Student: Which surface of the target, bacterial Cys-tRNA(Pro)/Cys-tRNA(Cys) deacylase, does this 80-residue minibinder cover?

Target: MDTVRETTSAIKLLEQENIPYTLHSYPTENGPVAAVDVAAYFGYAPERLFKTLVTSDHKGGYYVFCLPAEKRMDLKKAASVVGVKNLQMLKPEIFEELTGYTHGGCSPFGLRTKLPIYVDHSANNWDAIYVSGGKVGYLVEVQPKVLENLVDAQYAEFTK

Starting binder: SDEALINIQFQEPPEAERLSILVQLLFIQLPILIEEYKKHRGSKKKSAKYARQIKRVIALIKKVKPELPEAIKKEEEENQ

Backbone model:
């Protein structure tokens, strides 16, 4: 019996653009897994596992931030980076419609809507980083420059 | 609050639930790593990699579940 790997918009984009990547999966049947525990499960330094958060400026602007799982976003710094007065986390009600992903499965790759993407500058310290593979339980391992080259991500400082 | 919304987007469950889920994942992972270790005994590099991962997983189980079953300890000894 053939096993069919579930694809995602993120995986489709990486495949279509012939981007070298490695897919990692972890069990999800026992409940949601915190990103720091995903890193512990794989034995990765938490500094290499990047979470994807989405924010709103309340004026129709939406901004995506990728940062290490061990760090926290500083919303005031993030607002300064994108050039707006205030940012808040995107409300759950519109998250999936806007991004095409569930909260725990949001990848910077293959977003339904083209949004500005900012990545913590520490990504450049590593030859590979891990981001969501587009569904809960999937991680993709890619070179950091893929974010800049494929999805026009900008490196910045917005963590505390 | 924005902290609550960050936790929702990041899927961070309450601490007790988080640790229970992590322990369950580590118990799933351990036999997989042991099988990979045995499968790659012919490669010094790969077998050493899996041995390190097994030691890491066992140490983490012991850290987060202080009442670790004796069966896990016995299995560790049989695979060294």
């Amino acid at each position: 019996m053939d096993t069919v790997r579930e694809t995602t918009s993120a995986i489709k984009l990486l495949e279509q653009e012939n981007i070298p990547y490695t897919l990692h999966s972890y069990p999800t049947e026992n409940g949601p897994v915190a990103a720091v525990d995903v890193a512990a499960y794989f034995g990765y330094a938490p500094e290499r596992l990047f979470k994807t958060l989405v924010t709103s400026d309340h004026k129709g602007g939406y901004y995506v931030f990728c940062l290490p799982a061990e760090k926290r976003m500083d919303l005031k710094k993030a607002a300064s980076v994108v050039g707006v007065k205030n940012l808040q986390m995107l409300k759950p009600e519109i998250f999936e419609e806007l991004t095409g992903y569930t909260h725990g499965g949001c990848s910077p790759f293959g977003l339904r809507t083209k949004l500005p993407i900012y990545v913590d500058h520490s990504a450049n310290n590593w030859d590979a980083i891990y981001v969501s593979g587009g569904k809960v339980g999937y991680l993709v391992e890619v070179q950091p420059k893929v974010l800049e080259n494929l999805v026009d991500a900008q490196y910045a400082e917005f963590t505390k | 609050s924005d902290e609550a919304l960050i936790n929702i987007q990041f899927q961070e469950p309450p601490e007790a639930e988080r640790l229970s889920i992590l322990v369950q994942l580590l118990f799933i992972q351990l036999p997989i790593l042991i099988e990979e270790y045995k499968k790659h005994r012919g490669s010094k590099k790969k077998s050493a990699k899996y041995a390190r991962q097994i030691k890491r997983v066992i140490a983490l189980i012991k850290k987060v579940k202080p009442e670790l079953p004796e069966a896990i300890k016995k299995e560790e000894e049989e695979n060294q």

Tutor: Binder helix 1 lies against target strand residues K51 and V54 and loop residues M89 and H103. Helices 2 and 3 cover the target's loop and helix from P27 to G43. All structures and outcomes here are computed predictions, judged at the interface, rather than measurements. Each round changes the template, the best binder so far.

Student: What do F10→I and Q29→H do?

Tutor: F10 sits against target A35, K51 and A69, while Q29 hydrogen-bonds to target Y41's backbone. The pair is a predicted loss. No reliable pose emerges, and either change could be responsible.

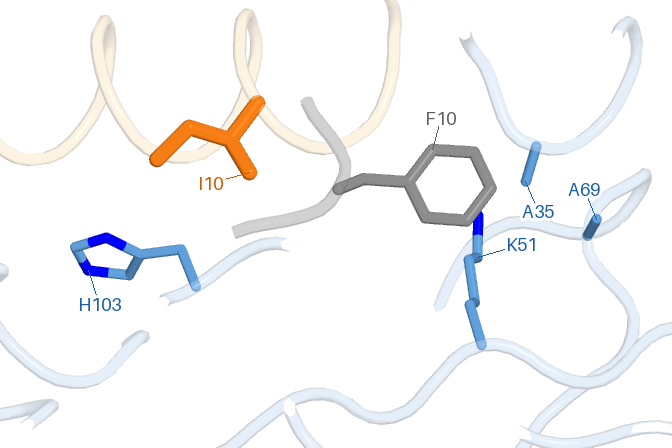
F10→I is overlaid on the template pose near target A35, K51 and A69, with the old side chain gray, the new orange and target residues blue. The close-ups each come from a single predicted structure, whose polar contacts are dashed; the text follows the consensus of the predictions, so the two can differ.

Student: And F10→L with L22→M?

Tutor: F10 has those same neighbours, and L22 in helix 2 touches target D37. This comes out behind in the prediction, with no dependable placement to explain why.

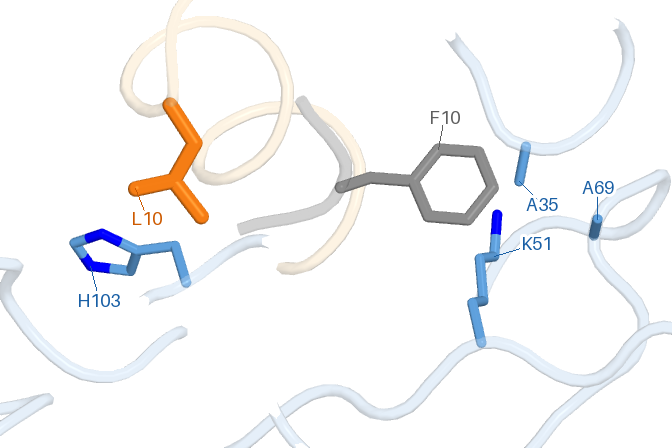
F10→L is overlaid near target A35, K51 and A69.

Student: What about R18→F?

Tutor: R18 in helix 2 touches target A34 and forms a salt bridge with D37. The modelled interaction gets weaker. The pose is uncertain, but phenylalanine cannot pair with a negative charge, a likely cost.

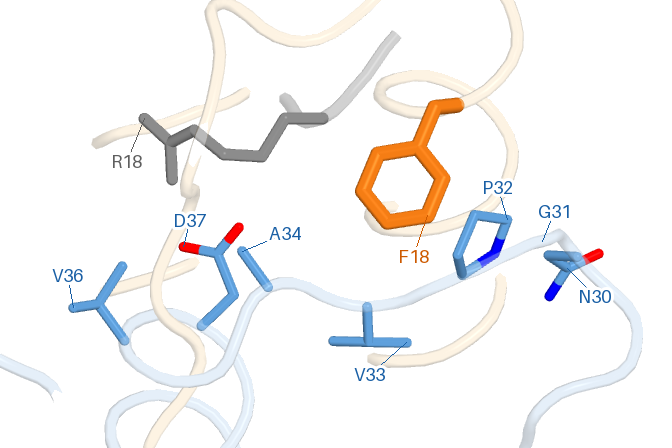
R18→F is overlaid near target A34 and D37.

Student: L5→F with L22→M?

Tutor: L5 in helix 1 meets target M89 and P92, and L22 meets D37. It is a predicted loss, without a settled pose. Both rounds containing M22 lose, but neither isolates it.

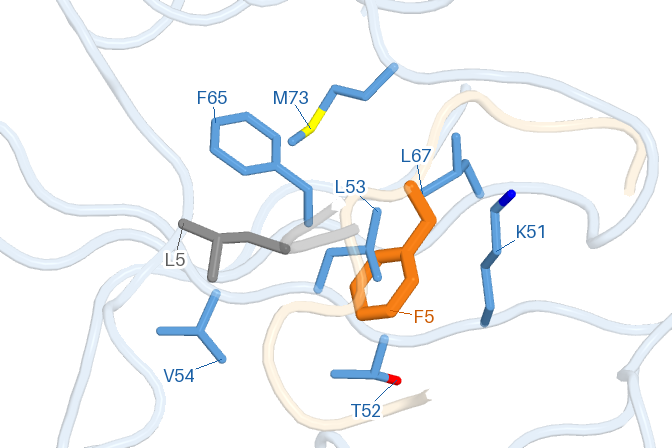
L5→F is overlaid near target L53, V54 and M73.

Student: How does R56→Q fare?

Tutor: From helix 3, R56 hydrogen-bonds to the backbone of target A40 and Y41 and touches G43. The variant falls behind in the prediction. Its placement is unclear; shorter, neutral glutamine may fail to reach those backbone oxygens.

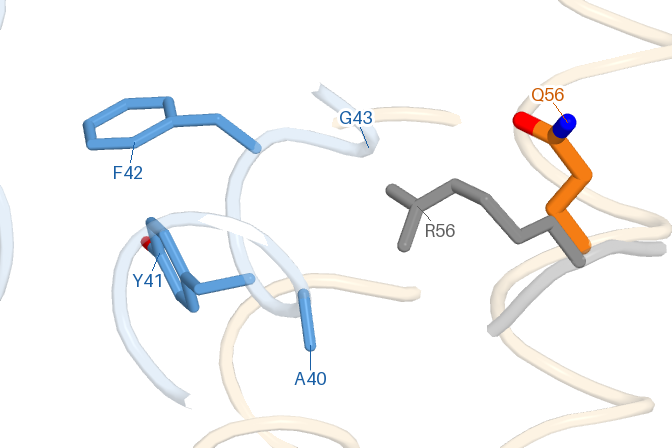
R56→Q is overlaid near target A40, Y41 and G43.

Student: And Q9→H with L25→E?

Tutor: Q9 hydrogen-bonds to the backbone of target V54 and L90, while L25 nestles among P27, V33 and Y41. The modelled interaction weakens, leaving no trustworthy pose. Burying a charge in that nonpolar patch could be costly, though histidine may contribute.

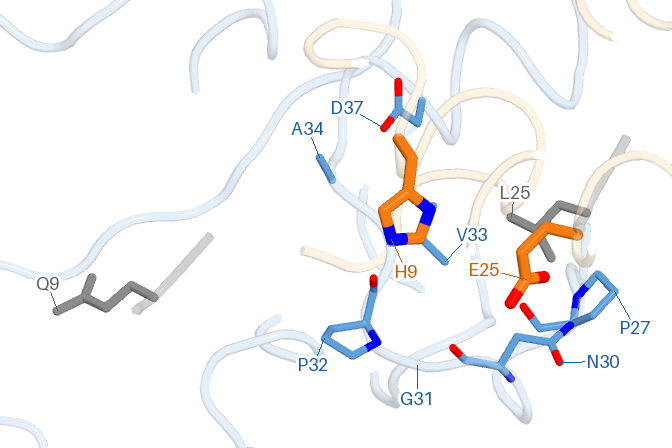
The Q9→H, L25→E variant is overlaid with target P27, V33 and D37 shown.

Student: What does I8→S do?

Tutor: I8 in helix 1 rests on target H103. The change brings a large predicted gain and becomes the template. S8 touches target K51, and the pose shifts: binder Q9 gains target G104 and F10 gains V38, although binder E3 loses its salt bridge to R72. A small polar side chain may let the helix settle differently.

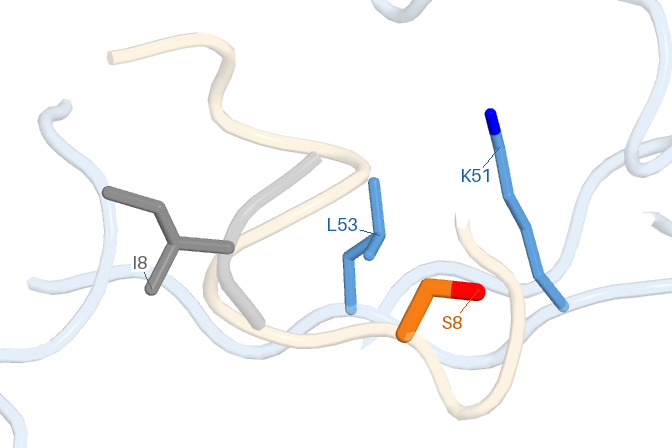
I8→S appears near target K51 and L53, with the old binder overlaid on the new pose.

Student: What about I6→Q with Q9→N?

Tutor: I6 only grazes target H103; Q9 now touches V136 and hydrogen-bonds to the backbone of G104 and G137. The result is a predicted loss. Q6 bonds to the backbone of target V54, L90 and G104, and N9 to Y26 and G104, but helices 2 and 3 lose contacts with V33, Y26 and Y41. Those losses may outweigh the new bonds.

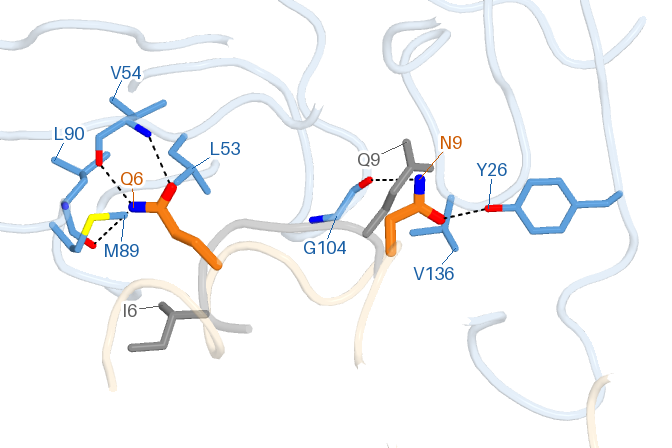
I6→Q and Q9→N appear with target Y26, V54, L90 and G104.

Student: L22→V with L33→K?

Tutor: L22 contacts target D37, and L33, also in helix 2, brushes Y41. This comes out far behind in the prediction, with no reliable pose. Valine suits helices less well and lysine adds charge, but their effects cannot be separated.

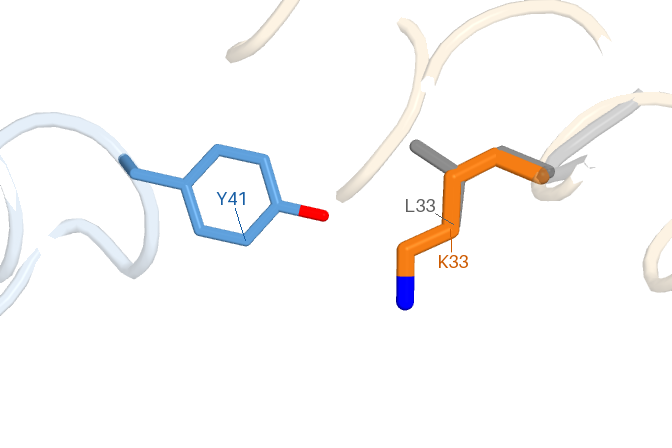
L33→K is overlaid near target Y41.

Student: And I6→Q alone?

Tutor: I6 has just that glancing contact with target H103. The modelled interaction gets weaker. Q6 reaches target L53, R72 and M89 and bonds to M73's backbone, while binder I21 loses V33 and L25 loses Y26. Again, helix 1 may gain contacts at helix 2's expense.

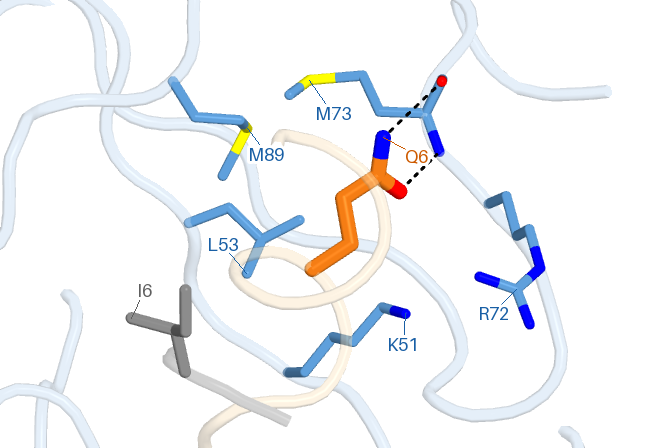
I6→Q appears near target L53, M73 and M89, with the old binder overlaid.

Student: How about S8→D with Q24→L?

Tutor: S8 touches target K51, and Q24 in helix 2 touches N30. The predicted loss is large and the placement unresolved. Aspartate near lysine sounds attractive, but it may fit poorly, or leucine may not suit the polar N30.

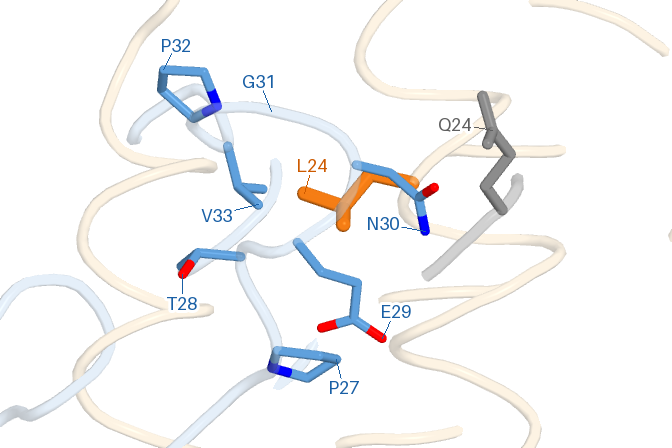
Q24→L is overlaid near target E29, N30 and G31.

Student: R18→I with R56→Q?

Tutor: R18 pairs with target D37 and touches A34 and V36; R56 bonds to Y41's backbone. The modelled interaction gets much weaker. No clear pose remains, but replacing either arginine alone also lost, suggesting that both act as anchors.

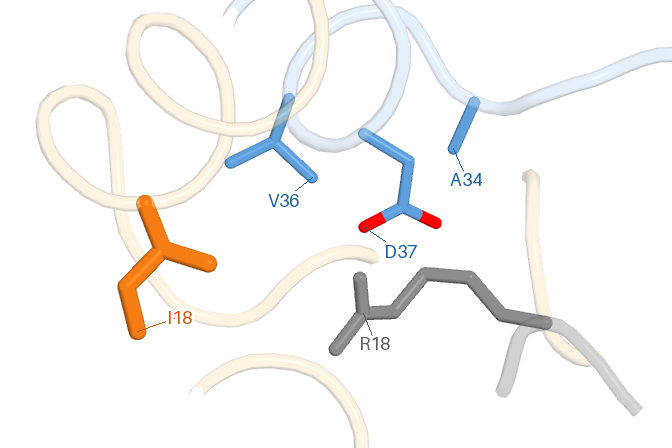
R18→I is overlaid near target A34, V36 and D37.

Student: What do A4→I and L25→Q do?

Tutor: A4 in helix 1 skims target L53, while L25 lies against Y26, P27, V33 and Y41. They finish far behind in the prediction, without a dependable pose. As with glutamate, a polar replacement for L25 may suit that patch poorly, though added bulk at position 4 could matter too.

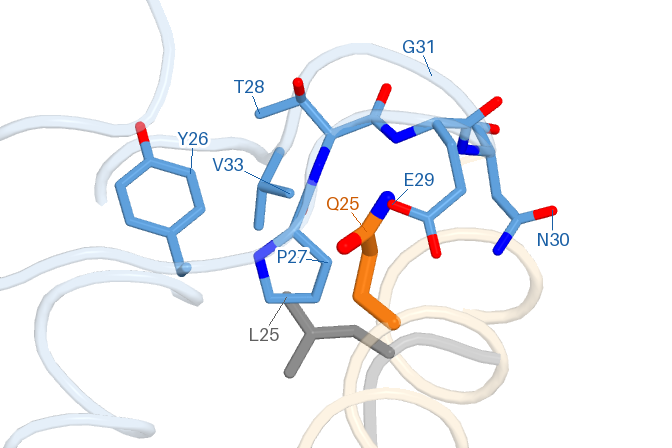
L25→Q is overlaid near target Y26, P27 and V33.

Student: And L5→H with I21→F?

Tutor: L5 now has no stable target contact, and I21 in helix 2 meets target G31 and V33. This is a predicted loss. H5 finds no steady partner, F21 trades V33 for P32, and binder L25 and L26 lose target Y26 and Y41 respectively. The larger ring may nudge helix 2 away.

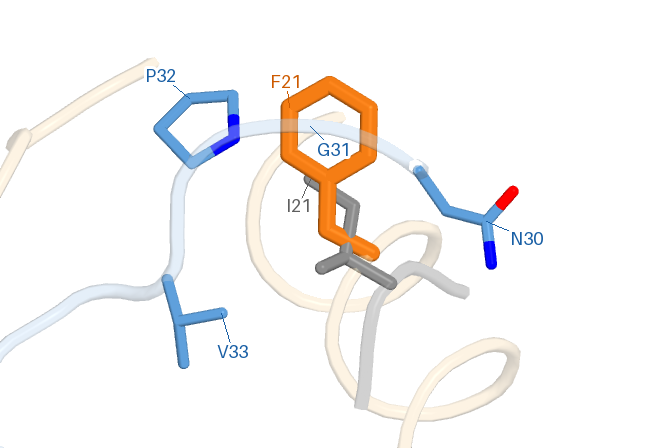
I21→F appears with target G31, P32 and V33.

Student: F10→L with R18→Y?

Tutor: F10 sits among target A35, V38, L49, K51 and A69, and R18 pairs with D37. The prediction shows a large loss, with no settled placement. Removing the salt bridge is a plausible cause, though leucine's share is unknown.

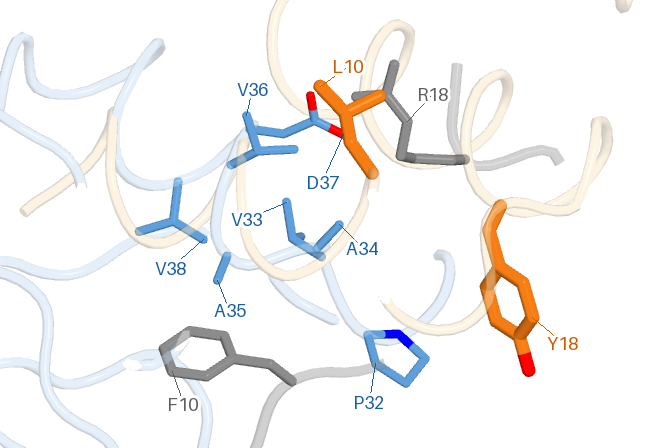
The F10→L, R18→Y variant is overlaid near target A35, D37 and V38.

Student: What about L5→Q with I6→Q?

Tutor: L5 lacks a steady partner, and I6 scarcely reaches target H103. The pair comes out ahead in the prediction and joins S8 in the template. Q5 touches target M89; Q6 touches L53, M73 and M89 and bonds to M73's backbone. The pose shifts, and binder Q9 regains its bond to target V54's backbone. Since Q6 alone lost, Q5 appears to help in its company, perhaps by reseating helix 1.

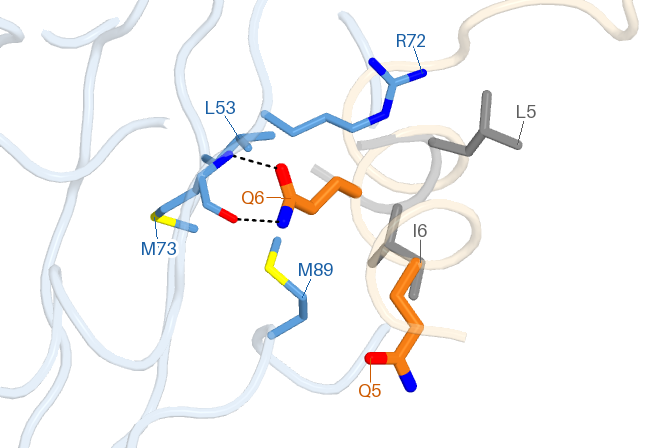
L5→Q and I6→Q appear near target L53, M73 and M89, with the old binder overlaid.

Student: And F10→A with Q11→G?

Tutor: F10 contacts target A35, K51 and A69. Q11, in the following loop, touches target G104 and bonds to H103's backbone. The modelled interaction gets stronger, and both changes enter the template. A10 keeps only K51, G11 grazes P32, H103 and G104, and binder S8 gains a hydrogen bond to H103 through its backbone. Less bulk and a more flexible turn may ease the fit, but neither change can take sole credit.

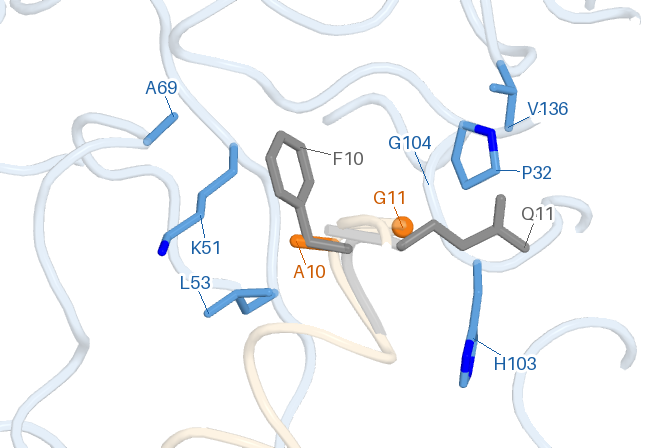
F10→A and Q11→G appear with target K51, H103 and G104.

Student: What does Q9→N do alone?

Tutor: Q9 lies among target L53, M89, F95 and H103 and bonds to the backbone of V54 and G104. Shortening it gives a large predicted loss. N9 merely brushes H103, and binder S8, A10 and E12 lose contacts too. Asparagine has the same amide but one carbon less, so reach probably matters.

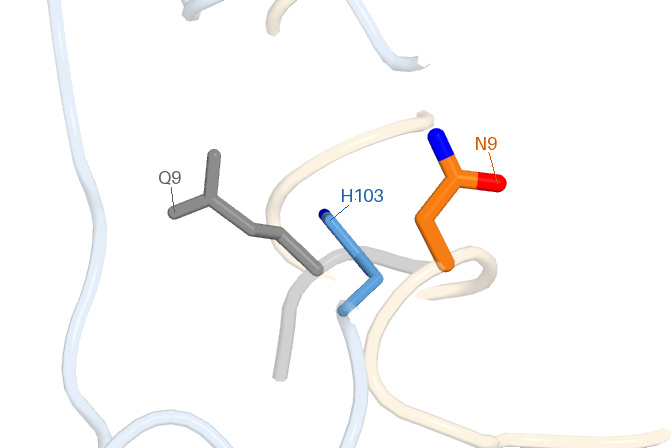
Q9→N appears near target H103, with the old binder overlaid.

Student: Which design is best overall?

Tutor: The template carrying L5→Q, I6→Q, I8→S, F10→A and Q11→G. It is far ahead of the start in the prediction, with a confidently modelled interface.

Final binder: SDEAQQNSQAGEPPEAERLSILVQLLFIQLPILIEEYKKHRGSKKKSAKYARQIKRVIALIKKVKPELPEAIKKEEEENQ

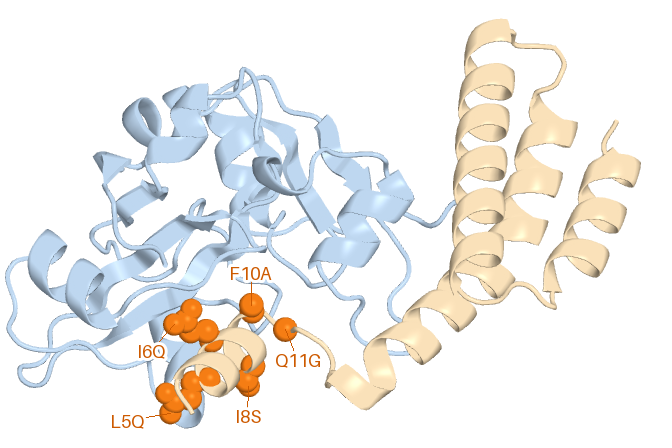
The final complex shows the target in pale blue and the binder in pale orange, with changed side chains as orange spheres.

Student: So what does this target want from a binder?

Tutor: In helix 1, the predictions favor small, polar serine at position 8 and glutamine at 9, long enough to reach target V54's backbone. They favor glutamines together at 5 and 6 beside target M89, and alanine at 10 paired with glycine at 11.

Elsewhere they favor keeping binder R18 against target D37 and R56 against Y41's backbone. Aliphatic I21 and L25 appear to suit the patch around target V33, though that evidence comes from paired changes. They argue against replacing either arginine, shortening Q9, making position 25 polar, or adding helix 1 contacts at the expense of helix 2.